User: The target is Protein LURP-one-related 7 from Arabidopsis thaliana: MADSETPYHPDPEDLRRIPVDLFASKKLPGLSSGDLGFADSSEHLVFILRKSSSSLKSLLDSSGVPLFSISRLHNGVWELHKGDVEKRKDLVLTVKRTSKRFSKTESEVSFAGESSENLVIKGVPFQKSCTIYSQDSIVAQTSLMYKLRQIYVGRSKFRLTIFPGSIDHSLVVAMVAIFLQG

The starting binder is a nanobody: EVKLVESGGGLVQPGGSLRLSCAASGFTFDDYAMGWYRQTPGKQRDLVAGITSGGSTYYGDSVKGRFTISRDNTKNTVYLQMNSLKPEDTAVYYCAADQYYDSSGWEYFDYWGQGTQVTVSS

Modelled complex:
Amino acid sequence: MADSETPYHPDPEDLRRIPVDLFASKKLPGLSSGDLGFADSSEHLVFILRKSSSSLKSLLDSSGVPLFSISRLHNGVWELHKGDVEKRKDLVLTVKRTSKRFSKTESEVSFAGESSENLVIKGVPFQKSCTIYSQDSIVAQTSLMYKLRQIYVGRSKFRLTIFPGSIDHSLVVAMVAIFLQG
Amino acid sequence: EVKLVESGGGLVQPGGSLRLSCAASGFTFDDYAMGWYRQTPGKQRDLVAGITSGGSTYYGDSVKGRFTISRDNTKNTVYLQMNSLKPEDTAVYYCAADQYYDSSGWEYFDYWGQGTQVTVSS
């Protein structure tokens, strides 16, 4: 191998290779009553989960722009569509419960189109326990924030850790939101 | 104004059954997770059973197999069917509601009822 003439410097993108934490809370600066916010470690809103109607919810960006609509079908399957609830565009993914044994729940995420990638979500929805798997790798995982209060000043309710990978963070948040509701 | 009103408590013999009801008003019931908690004097509230807006259930270890939580979204009501009751089940039972789970613990549920007494004694 050829020797380097200069000291190796970390790729500026190395920060993108570490896990990203989002903190879910109903009590964040700038958050409207009834919304669930997902904030960064500085308590800046990144995503907002808002009820749009009795059967529909919206995932919004920090500016309140609709990213996805979340709807539950009568058969218990959840659908994620791009755009707001009034102008729902392409179906992005579906989430279907595949197992409910004792208090533990498993669900499968199927992406729209010809993708062969399915994800599995496991946990206990009532206890805010959620881990998203791509085969054997963990994509994202929730953890309790109350026991880690000294790390965060705010009123964050749980932490969502998103591990480095190819899945868009807004999709991960949407999948978590779906699983914990049902 | 949000209200949660428990009913169905009472005195029952060991081995008996009771069905608790919690009537909810003042919010969109379908969007809320519902829970039953119980408390004896001088102790913290214990989670007995929970049900998500999507219908996933949770039971505490001491009641699993004996108690069943259910909801009727057309009546805005959550139920706790309690079978094979034991003296250890004696407590005040509280209904609670939360829209987007606070994983920090039970004290952060959005709304609570006033409780209904269950007494299991010979």

Where do they meet?

Advisor: The site mixes hydrophobic and positively charged residues. With each chain numbered sequentially, the binder's CDR2 lies against target P125, F126 and Q181, CDR1 meets target K51, and CDR3 reaches target K26, L36, L49 and K128. All structures and binding changes here are computed predictions, not measurements.

User: What do T28E and S53A do?

Advisor: Together they are predicted to improve binding greatly, and this candidate becomes the template for further substitutions. In CDR1, T28 has no stable contact, whereas E28 forms a salt bridge with target K51. In CDR2, A53 replaces serine's hydrogen bond to the target's Q181 backbone with bonds from its own backbone to Q181 and R72. Either substitution could be responsible.

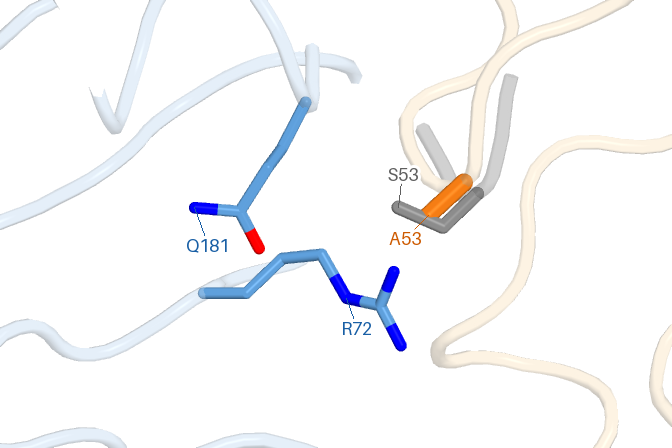
S53A beside target R72 and Q181, with the old side chain gray, the new one orange and target residues blue. These views use one predicted model apiece and draw its polar contacts as dashes; some don't hold up in repeat predictions, and the text doesn't count them.

User: What about E28T, A53S and Y101F?

Advisor: This combination is predicted to be very harmful, so the template stays. CDR3's F101 reaches a hydrophobic patch including target L36, F158 and L180, but the reversions give up E28's salt bridge to target K51 and A53's bond to target R72. Undoing the earlier gain may mask whatever phenylalanine contributes.

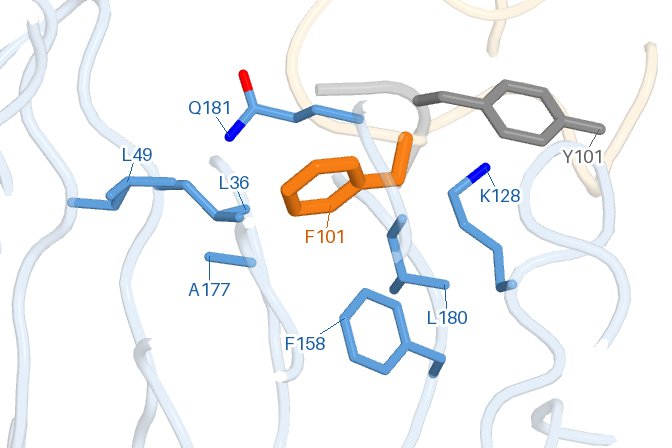
Y101F among target L36, L49, K128, F158, A177, L180 and Q181.

User: And S104F?

Advisor: S104F is predicted to impair binding severely and is dropped. This CDR3 serine touches target L144, while phenylalanine lies against target K128, F158 and L180. CDR1 also loses its salt bridges to target K51 and K57, though it gains one to R72. The bulky ring may force the binder to shift.

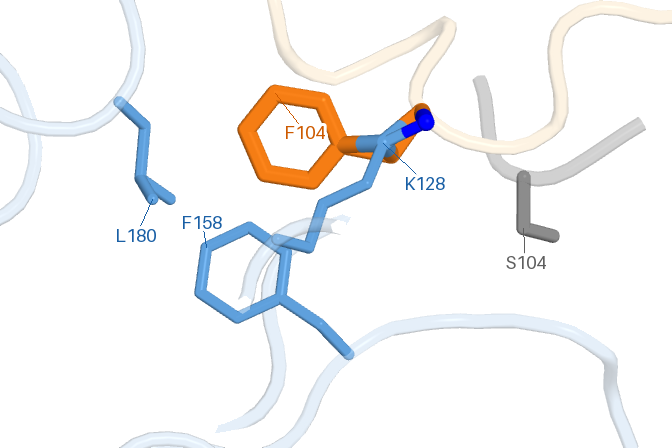
S104F near target K128, F158 and L180, with the old binder laid onto the new pose.

User: How do K3Q, Y101F and D102G fare?

Advisor: They are predicted to be beneficial, and all three enter the template. Y101 rests on target F126 and K128; F101 keeps K128 and adds L36, F158, A177, L180 and Q181, largely nonpolar surroundings that suit a ring without a hydroxyl. G102 trades aspartate's salt bridge with target K26 for a backbone hydrogen bond to K128. Framework position 3 makes no lasting contact either way. Glycine may help the ring settle, but no single substitution can be credited.

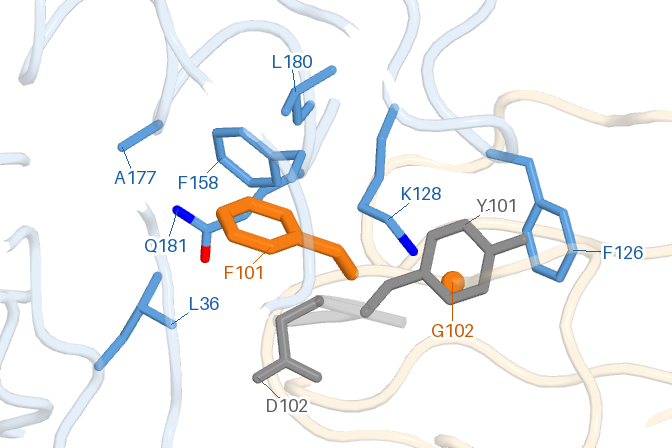
Y101F and D102G with target L36, F126, K128, F158, A177, L180 and Q181.

User: What happens with G35A, A53E and V92M?

Advisor: The predicted effect is neutral, leaving the template unchanged. E53 keeps the backbone bond to target R72 and leans against Q181. Binder position 35 only grazes target F126 before and after, and framework position 92 stays out of the interface.

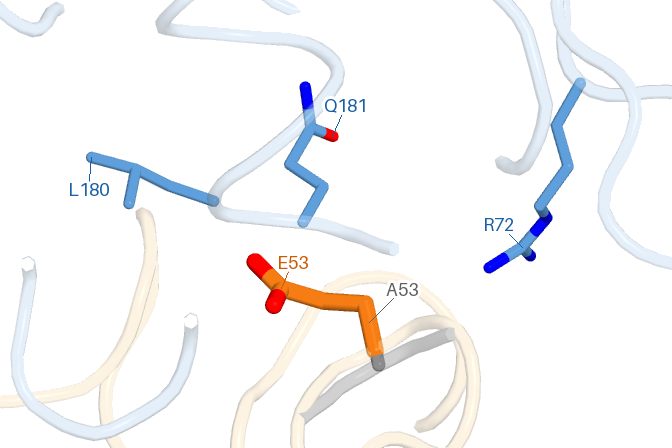
A53E beside target R72, L180 and Q181.

User: What about D98T with F109Y?

Advisor: The pair is predicted to be strongly deleterious and is discarded. In the template's CDR3, D98 forms salt bridges with target K26 and K157, and F109 touches target F126. The candidate cannot be placed reliably, so its contacts are unknown. The lost charge, the added hydroxyl or both may be responsible.

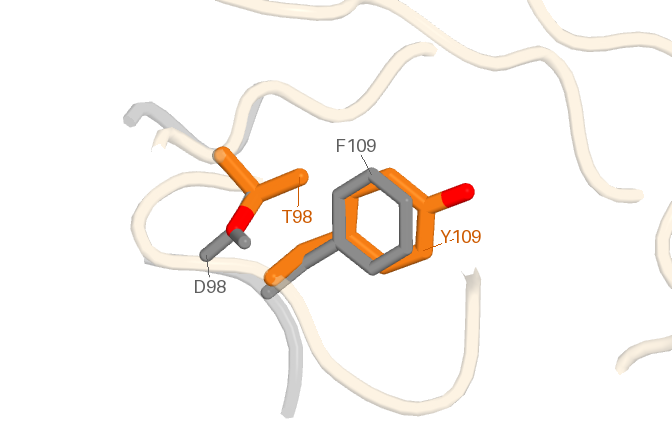
D98T and F109Y, with the old binder laid onto the new pose and no target residue close enough to draw.

User: And A53E with T74A?

Advisor: These are predicted to be harmless, but are not retained. E53 holds target R72 and Q181 through its backbone, while binder E28 loses its salt bridge to target K51, a possible trade-off. Neither residue at framework position 74 engages the target.

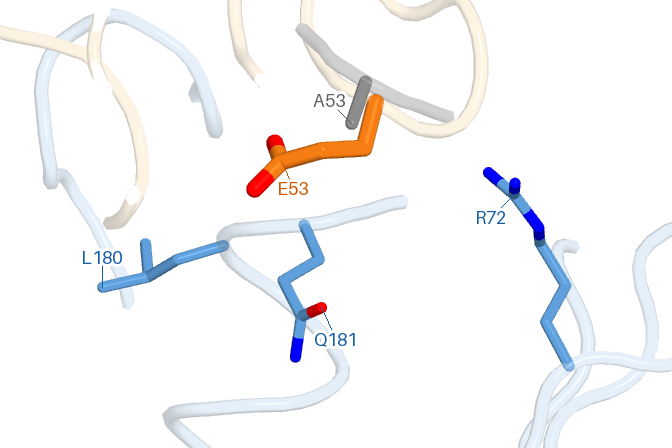
A53E with target R72, L180 and Q181.

User: What does E28T do alone?

Advisor: It is predicted to be neutral, and the template keeps E28. Threonine replaces the salt bridge to target K51 with a hydrogen bond and still touches target S54. The charge seems dispensable here, suggesting that S53A mattered more in the first candidate, although the template has since changed.

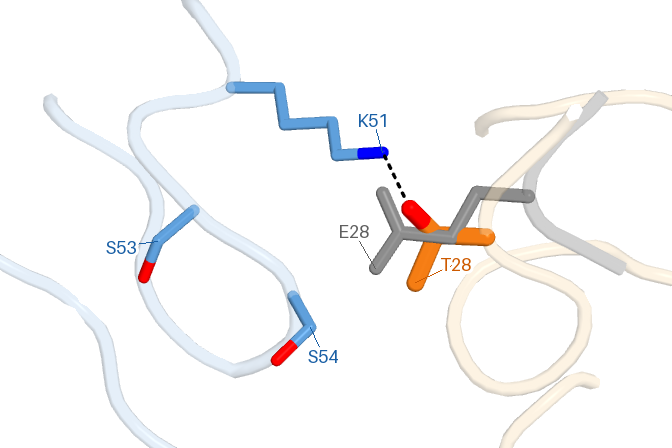
E28T near target K51, S53 and S54.

User: How about Y100W?

Advisor: Y100W is predicted to be slightly helpful and joins the template. Like tyrosine, this CDR3 tryptophan bonds to the target's G34 backbone and contacts L36, L49 and K57, but it also reaches R50. The larger ring probably covers the surface a little better, even as binder E28 loses its salt bridge.

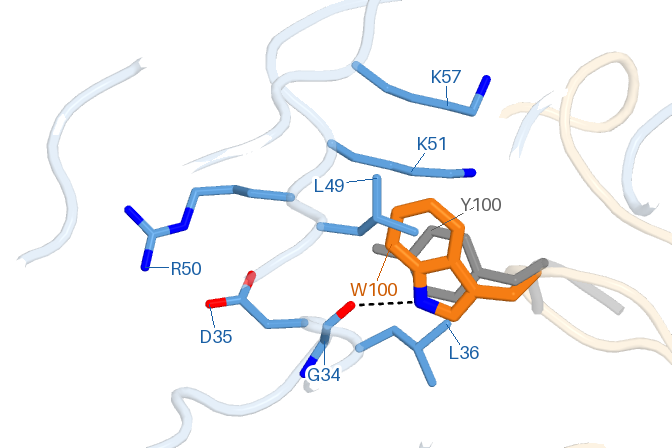
Y100W among target G34, D35, L36, L49, R50, K51 and K57.

User: And A53E by itself?

Advisor: Binding is predicted to stay about the same, so alanine remains. Glutamate gains a salt bridge with target K57 and contact with W78, but loses the backbone bond to Q181. The cost of stripping water from the charges may also offset their pairing.

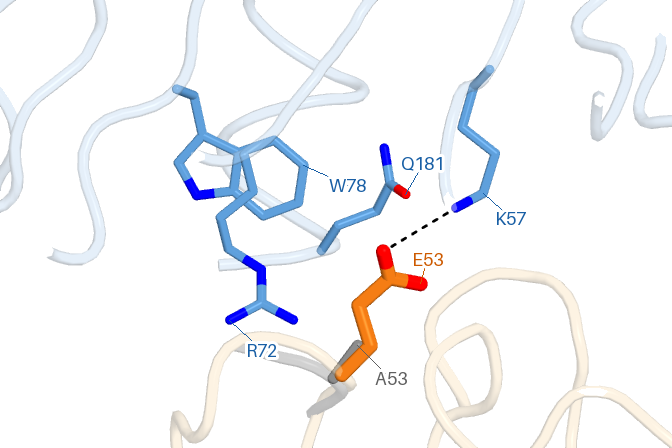
A53E beside target K57, R72, W78 and Q181.

User: What do A53Y and Y108L do?

Advisor: They are predicted to impair binding, and neither is kept. Y53 spreads over target S54, R72, W78 and Q181 without alanine's backbone bonds to R72 and Q181. In CDR3, L108 touches target R155 and S156 but loses tyrosine's packing against K26 and K128. Either loss could matter.

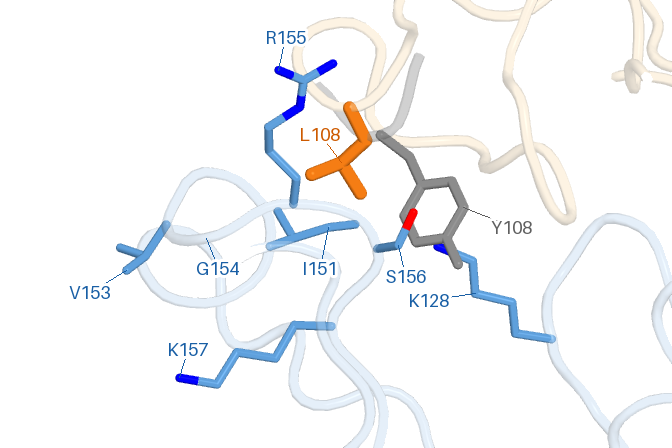
Y108L near target K128, I151, V153, G154, R155, S156 and K157.

User: What about V2L with A53E?

Advisor: This candidate is predicted to be neutral, and the template stands. E53 pairs with target K57 but lacks alanine's backbone bond to R72, perhaps an even exchange. Framework position 2 has no persistent contact with either side chain.

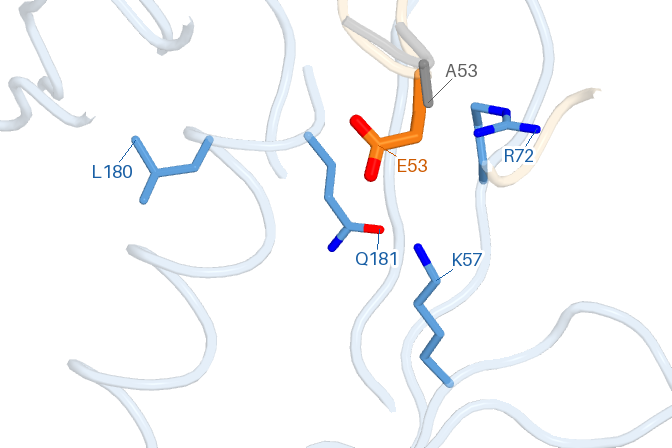
A53E with target K57, R72, L180 and Q181.

User: How do A53E and T74A fare on the W100 template?

Advisor: Again they are predicted to be harmless, and are left out. E53 forms salt bridges with target K51, K57 and R72 in place of alanine's backbone bonds. More charge pairs need not mean stronger predicted binding.

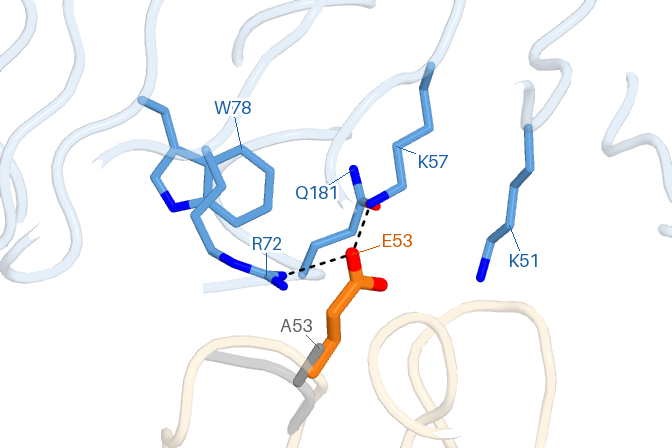
A53E among target K51, K57, R72, W78 and Q181.

User: And G35A with A53E?

Advisor: The two are predicted to be slightly harmful and are not adopted. A35 brushes target F126, E53 loses the bond to target R72, and binder Y108 lets go of target S156. Since A53E alone is neutral, the added methyl at 35 may be the cost, though the earlier candidate containing both tolerates it.

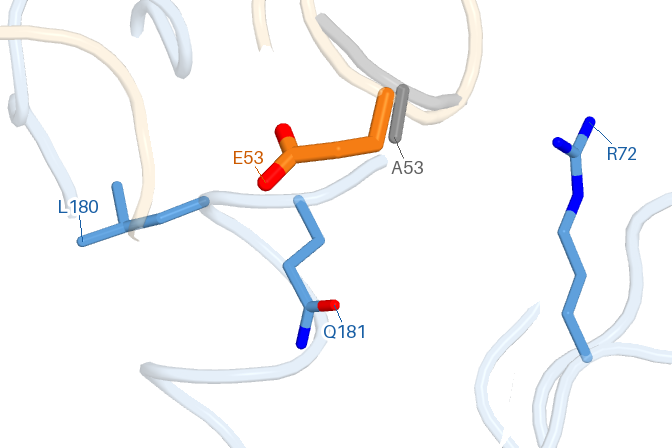
A53E near target R72, L180 and Q181.

User: Which design is best overall?

Advisor: The template carrying K3Q, T28E, S53A, Y100W, Y101F and D102G, which has a confidently modelled interface and is predicted to bind far better than the start: EVQLVESGGGLVQPGGSLRLSCAASGFEFDDYAMGWYRQTPGKQRDLVAGITAGGSTYYGDSVKGRFTISRDNTKNTVYLQMNSLKPEDTAVYYCAADQWFGSSGWEYFDYWGQGTQVTVSS

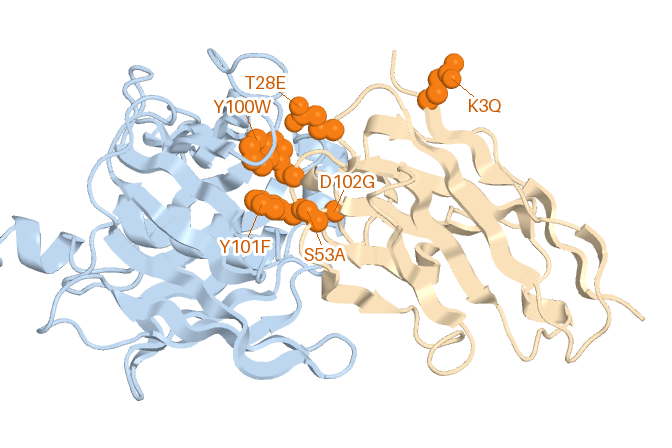
The final complex, with the target pale blue, the binder pale orange and side chains that differ from the start as orange spheres.

User: What does this target want from a binder?

Advisor: The predictions favor aromatic rings on its hydrophobic patches: W100 against target L36 and L49, F101 (with G102 beside it) against target F158, A177 and L180, and Y58 and F109 around target F126. Acidic residues meet its lysines, with D31 pairing with target K51 and K57, and D98 and D110 with target K26.

At binder position 53, alanine suffices for backbone bonding to target R72 and Q181, and glutamate adds nothing overall. Binder position 28 accepts glutamate or threonine. The predictions disfavor phenylalanine at 104, D98T with F109Y, A53Y with Y108L and, more tentatively, alanine at 35.